Designing a minibinder against Omp10

The target is the outer membrane lipoprotein Omp10 from Mesorhizobium.

Target sequence: MTIARKLLSAAAAASLLAAAACTTTGPSEPPAAAAPKGVEGNWIDGTGQAVSTFSSGKYTTVAAQTGEKFAEGTYTMTGATSLEITGTSLIRQTPIHTNCLLVSINQLNCTDAAGKNFVFTRRS

Starting binder: QDISREERRRRMREYIRRAFAKGGDEELVRFFRAAMAFLREDEDREDFREIFEELMRERRRAAA

The predicted pose of the binder on its target:
Amino acid sequence: MTIARKLLSAAAAASLLAAAACTTTGPSEPPAAAAPKGVEGNWIDGTGQAVSTFSSGKYTTVAAQTGEKFAEGTYTMTGATSLEITGTSLIRQTPIHTNCLLVSINQLNCTDAAGKNFVFTRRS
Amino acid sequence: QDISREERRRRMREYIRRAFAKGGDEELVRFFRAAMAFLREDEDREDFREIFEELMRERRRAAA
């Protein structure tokens, strides 16, 4: 007990320890702060009959009520609010190349390889 | 790499036939509506509708 009091003097100097040690083992801050909630999630096009999903670099489009897959592939962020989709249309049996801009938290403005514009609206 | 419209239609028919193998009539109508909403080119919608209607006629004949 008495020797522990002298260690308290060293522990007073080690108060620097508490601030540093706690921060180095911190959880992955990216999920809380960096999870760019911009594009990840579920999105609808047109009448809401099809759902497009962006998650962890993967892209799919399915029929909303039956789950039939219409397209699949990947996406890459090309800027802070822009992305590029590369994949395959299973209905057309052809490649997909689409560029989108996140113009609000709930809206993507997209242009396909043919130059046609369309809009994704966030479903969730 | 490039495929003809005829080859594209043949592959599209195979794709649609898979939906016919597993869906009931109400599910097939929903599938059709969703596909028409997904397809943005008139040619693709025309081809899809034509093939879907052909397969529906075959389905009705097989049920008769």

Every structure and every effect we discuss comes from computation, not from experiment.

1. We begin with lysine 22 to arginine, and the resulting design is predicted to bind about as tightly as the starting binder, our current lead. From the binder's first helix, either side chain forms a salt bridge with the target's Glu68. Charge and partner are unchanged, and we keep the lysine.

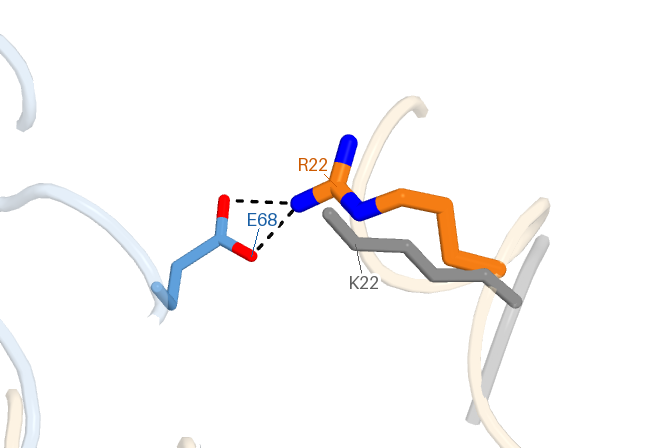
Lysine 22 to arginine, with the old side chain in gray, the new one in orange and the target's Glu68 in blue. Dashes in these pictures mark polar contacts in a single prediction; the description keeps to bonds found in a majority of the models.

2. Here we examine alanine 35 to valine, and predicted binding is greatly diminished. Ala35, in the binder's second helix, rests against the target's Phe70, whereas the valine design has no reliable bound pose. Valine branches right beside the backbone, so it may crowd this spot or unsettle the helix. Alanine stays.

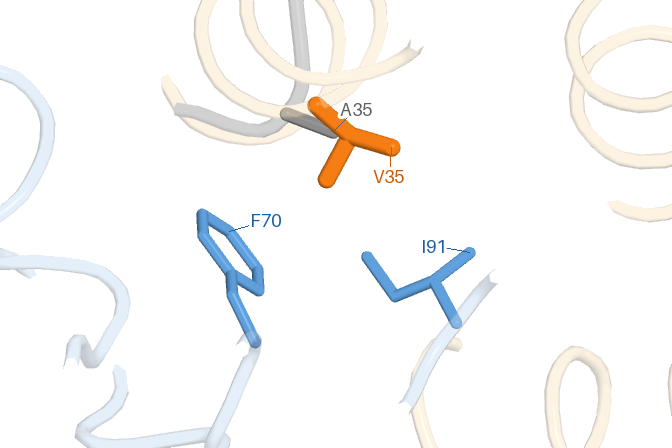
Alanine 35 to valine, with the target's Phe70 and Ile91.

3. The alanine 34 to histidine design is predicted to perform far worse than the current lead. Also in the second helix, the binder's Ala34 nestles among the target's Gln49, Ala63 and Phe70. With histidine, the binder cannot be placed with confidence, probably because a polar ring does not fit a space suited to a methyl group.

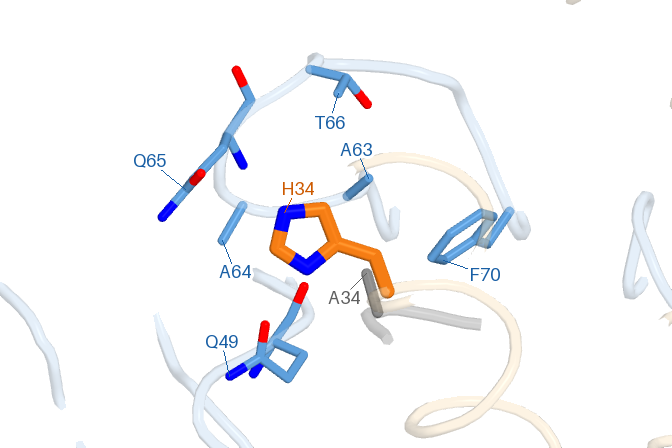
Alanine 34 to histidine, among target residues including Gln49, Ala63 and Phe70.

4. Built from the current lead, the arginine 40 to alanine design is the weaker binder in prediction. Arg40 reaches from a binder loop to form a salt bridge with the target's Asp112 and lie against its Phe118. Alanine makes no lasting contact. The binder's Glu41 also stops sitting near the like-charged Asp112, but any relief apparently fails to cover the loss.

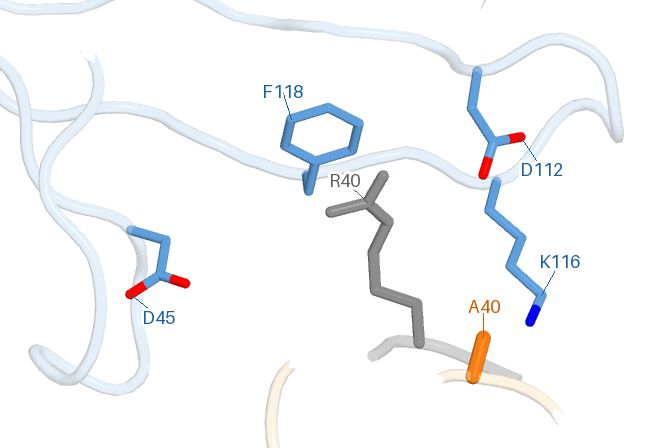
Arginine 40 to alanine, with the target's Asp45, Asp112, Lys116 and Phe118.

5. Now we evaluate tyrosine 15 to isoleucine, which gives a predicted affinity about equal to the current lead's. In the first helix, Tyr15 hydrogen bonds to the backbone of the target's Lys69 and leans on its Leu90 and Ile91. Isoleucine keeps only Ile91, but the binder's Arg18 gains a salt bridge to the target's Glu68, while binder residues Ile3 and Glu27 meet the target's Gln93 and Gln65. These gains may offset the losses. We keep tyrosine.

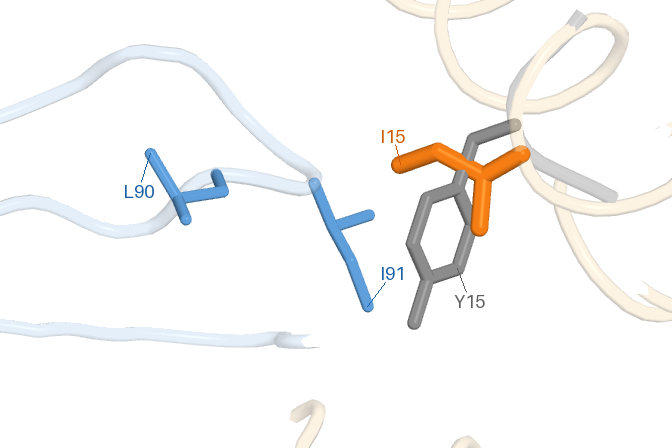
Tyrosine 15 to isoleucine, with the old binder laid onto the new pose beside the target's Leu90 and Ile91.

6. Here the mutation is tyrosine 15 to glutamine, and computed binding falls sharply. Where tyrosine engaged the target's Lys69, Leu90 and Ile91, glutamine leaves us without a trustworthy pose. Since isoleucine is tolerated without the hydrogen bond, we can infer that hydrophobic surface is what matters most here.

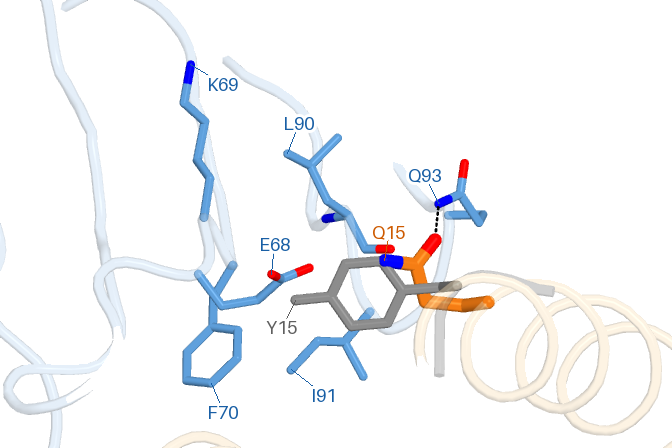
Tyrosine 15 to glutamine, with target residues including Lys69, Leu90 and Ile91.

7. In the models, the arginine 33 to glutamine design performs on par with the current lead. At this second-helix position, both side chains merely graze the target's Gln49, so the positive charge seems to contribute little. Arginine remains.

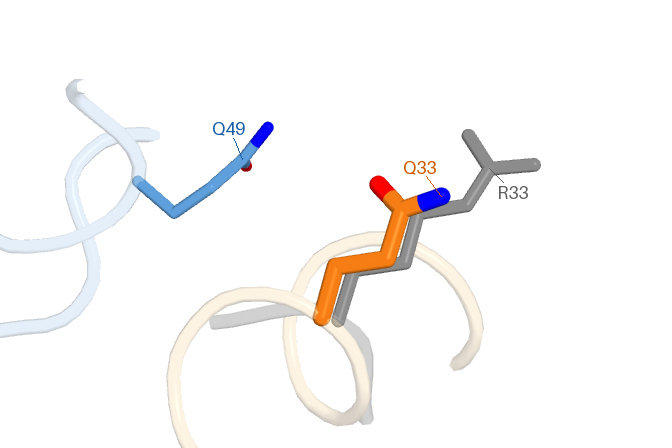
Arginine 33 to glutamine, with the target's Gln49.

8. From the current lead comes arginine 30 to leucine, and it is the stronger predicted binder. Arg30, in the second helix, both touches and hydrogen bonds to the target's Gln65. Leucine keeps the touch and gives up the bond. It may win because it suits a helix and covers this surface without pulling a charge out of water. We carry Leu30 forward.

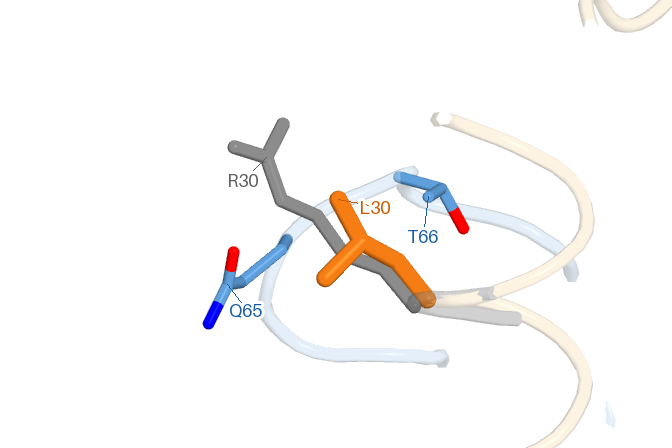
Arginine 30 to leucine, with the target's Gln65 and Thr66.

9. We turn to alanine 34 to serine, and the result is expected to bind more loosely than the current lead. Serine retains alanine's contacts with the target's Gln49, Ala63 and Phe70, and adds hydrogen bonds to the side chain and backbone of Gln49. Those bonds may not repay the cost of burying a hydroxyl. Together with histidine, this suggests a site for something both small and nonpolar.

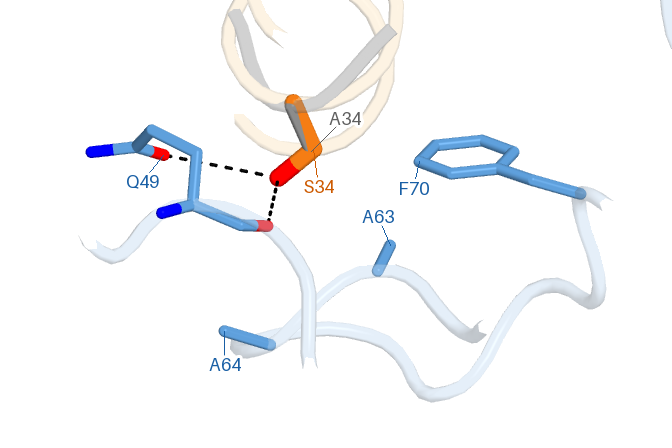
Alanine 34 to serine, with the target's Gln49, Ala63, Ala64 and Phe70.

10. Here we look at arginine 33 to isoleucine, and modelled binding is diminished. Isoleucine settles against the target's Gln49, which arginine only brushes, so the contacts do not explain the loss. Given that glutamine is tolerated, this peripheral position may prefer a polar, helix-friendly residue.

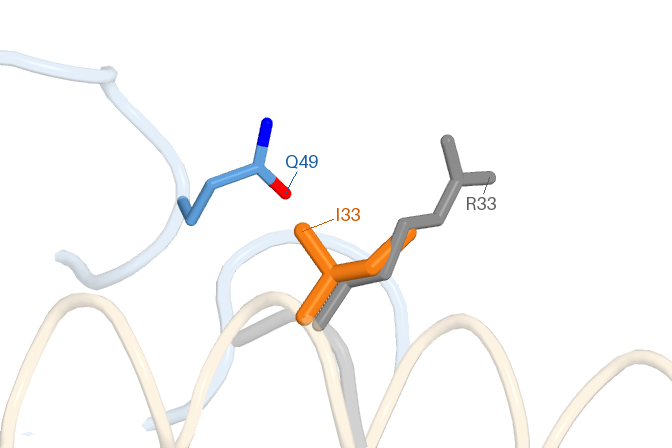
Arginine 33 to isoleucine, with the target's Gln49.

11. The alanine 19 to arginine design is computed to perform far better than the current lead. Ala19, in the first helix, has no consistent contact with the target. Arginine reaches across to lie against the target's Glu68, and the binder's Glu27 now meets the target's Thr66. A long, positive side chain beside an acidic one plausibly adds both contact surface and electrostatic attraction. Arg19 joins Leu30 in the current lead.

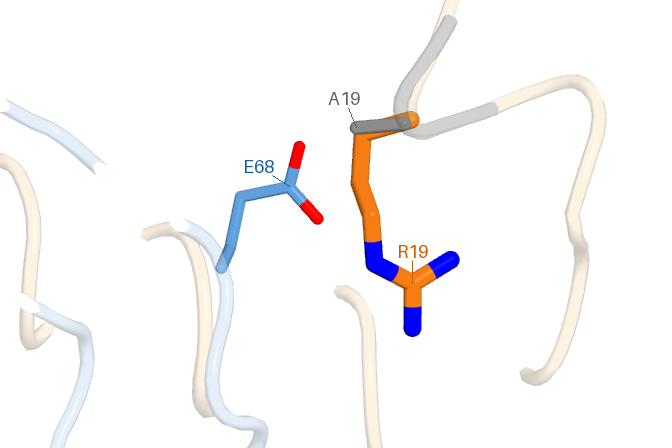
Alanine 19 to arginine, with the target's Glu68.

12. Made from that lead, the tyrosine 15 to glutamate design is predicted to be much the weaker binder. The hydrogen bond to the target's Lys69 is gone, and glutamate only skims its Leu90, Ile91 and Gln93. Binder residues Arg11, Met12 and Glu27 lose contacts too, although Phe31 and Ala37 gain some. As with glutamine, a polar group seems a poor partner for this hydrophobic patch.

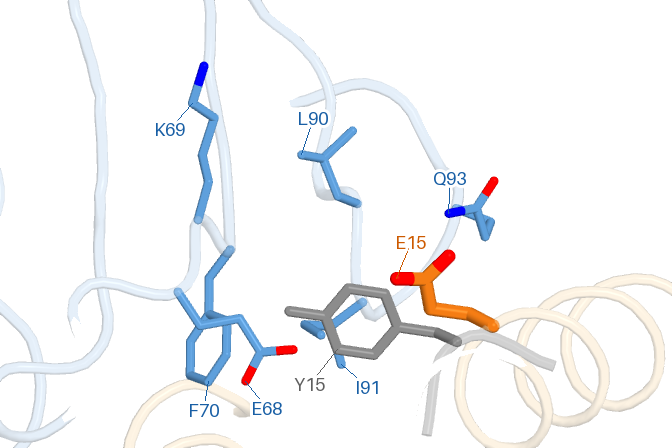
Tyrosine 15 to glutamate, with target residues including Lys69, Leu90, Ile91 and Gln93.

13. Next we evaluate phenylalanine 38 to isoleucine, which yields a looser predicted binder than the current lead. From the second helix, the ring spans the target's Thr61, Phe70, Ala71 and Ile91, while isoleucine reaches only Phe70 and Ile91. The binder's Ala37 picks up the target's Gln49, but binder Arg40 loses a salt bridge it has been making with the target's Asp45. The breadth of the ring appears to matter, beyond its hydrophobicity.

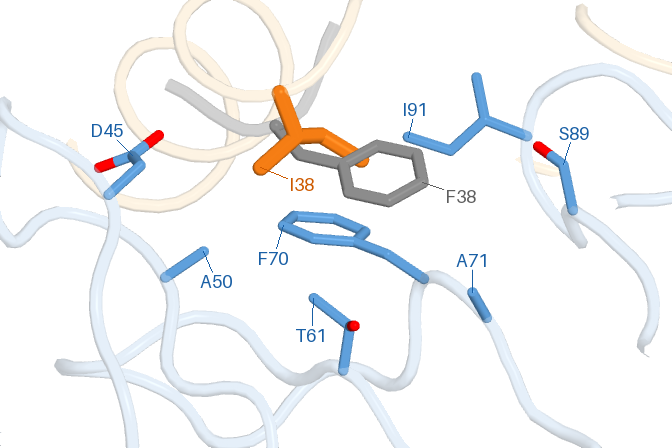
Phenylalanine 38 to isoleucine, with target residues including Thr61, Phe70, Ala71 and Ile91.

14. Here we consider arginine 8 to tryptophan, and predicted binding is reduced. Arg8, in the first helix, sits near the like charge of the target's Arg92. Tryptophan instead lies against Arg92 and hydrogen bonds to the target's backbone at Ile91, and binder residues Arg19, Arg33 and Phe38 add contacts. However, the binder's Arg11 lets go of the target's Gln93, and binder Ile3 leaves the target's Thr94. Those losses may outweigh the gains.

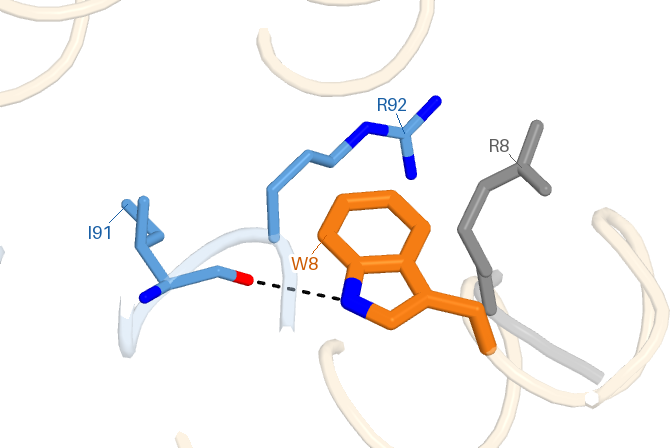
Arginine 8 to tryptophan, with the old binder laid onto the new pose beside the target's Ile91 and Arg92.

15. The alanine 35 to leucine design performs worse than the current lead in the models. Leucine keeps the contact with the target's Phe70 and extends to its Ile91. Meanwhile the binder's Leu39 and Phe48 come away from Ile91, and its Glu27 from the target's Thr66. Extra bulk seems to displace neighbors, though leucine does less harm than valine, perhaps because it sits more comfortably in a helix.

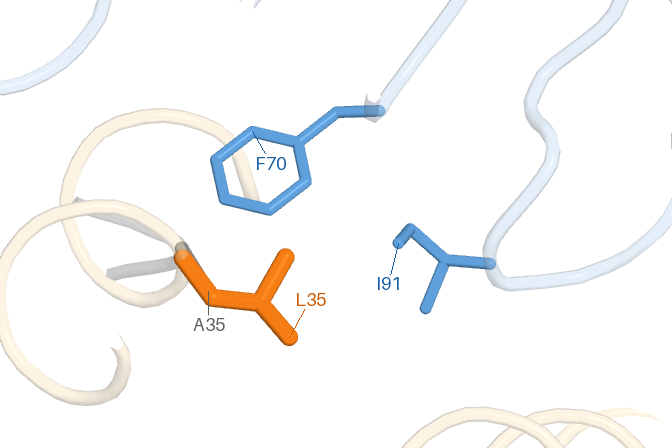
Alanine 35 to leucine, with the target's Phe70 and Ile91.

16. Derived from the current lead, the leucine 39 to histidine design is expected to bind far more weakly. This binder loop residue trades its hydrophobic contact with the target's Ile91 for a hydrogen bond to target Ser89 and a contact with target Arg92. Binder residues Met12, Tyr15 and Phe31 gain interactions, but Ile3 and Arg11 again release the target's Thr94 and Gln93. A polar ring here may shift how the binder sits along that strand.

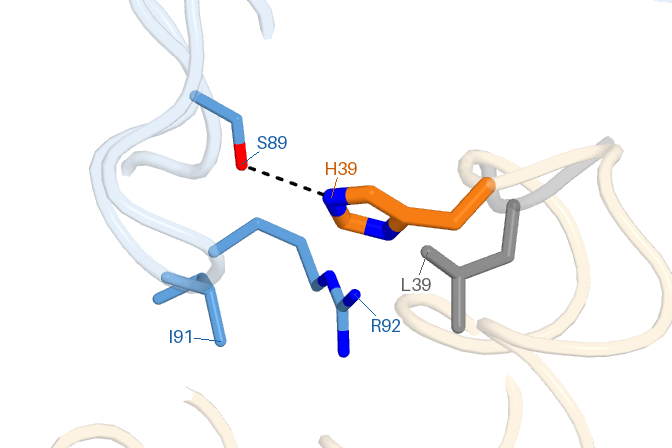
Leucine 39 to histidine, with the target's Ser89, Ile91 and Arg92.

17. We come to phenylalanine 31 to threonine, and this design is modelled to bind about as tightly as the current lead. In the second helix, threonine preserves the ring's contacts with the target's Glu68 and Phe70 and adds a hydrogen bond to its Thr66. The backbone of the binder's Arg11 also bonds to the target's Gln93. Polar contacts may make up for the smaller surface, but with no clear gain, phenylalanine stays.

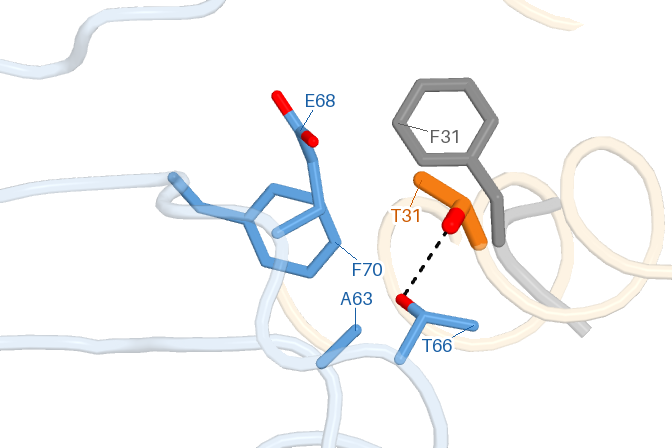
Phenylalanine 31 to threonine, with the target's Ala63, Thr66, Glu68 and Phe70.

18. Here we examine arginine 11 to asparagine, and predicted binding is enhanced. In the first helix, arginine touches the target's Gln93 and hydrogen bonds to its backbone. Asparagine bonds to the backbone of the target's Arg92 instead and touches both residues. The binder's Met12 and Leu39 lose their packing against the target's Ile91, but Met12 gains a backbone-to-backbone hydrogen bond with it, while binder Tyr15 and Phe38 reach the target's Phe70 and Ser89. The shorter side chain may let the helix settle closer. We keep Asn11.

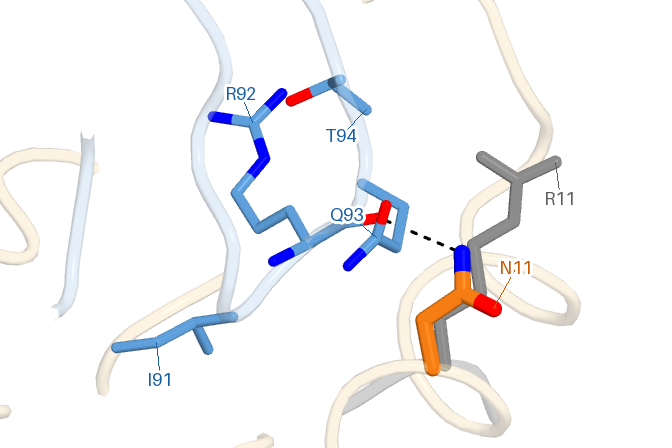
Arginine 11 to asparagine, with the target's Ile91, Arg92, Gln93 and Thr94.

The best design overall combines arginine 30 to leucine, alanine 19 to arginine and arginine 11 to asparagine. It is predicted to bind far better than the starting design, with a confidently modelled interface in which Arg19 also forms a salt bridge with the target's Glu68.

Final binder: QDISREERRRNMREYIRRRFAKGGDEELVLFFRAAMAFLREDEDREDFREIFEELMRERRRAAA

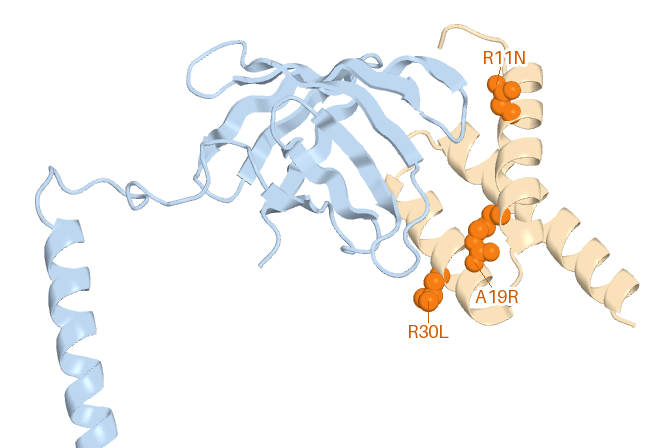
The whole final complex, with the target in pale blue, the binder in pale orange and the mutated side chains Asn11, Arg19 and Leu30 as orange spheres.

So what does this target want from a binder? The predictions favor hydrophobic cover over its Phe70, Leu90 and Ile91. On the binder, that means a broad aromatic ring at 38, tyrosine or isoleucine at 15, and leucine rather than histidine at 39. At 34 and 35, where the second helix lies against the target's Phe70, they favor alanine over every replacement tried.

Around that center, the models favor binder arginines at 19 and 40, the first facing the target's Glu68 and the second its Asp45 or Asp112. They prefer leucine at 30, against the target's Gln65, and a short hydrogen-bonding side chain at 11, beside the target's backbone at Arg92. There is some freedom at binder positions 22, 31 and 33, which accept arginine, threonine and glutamine respectively.

The predictions argue against glutamine or glutamate at 15, added bulk at 34 or 35, isoleucine at 33 or 38, tryptophan at 8, and trimming away Arg40. They also caution against chasing hydrogen bonds for their own sake, since a new bond may not pay for burying a polar group or loosening the contacts around it.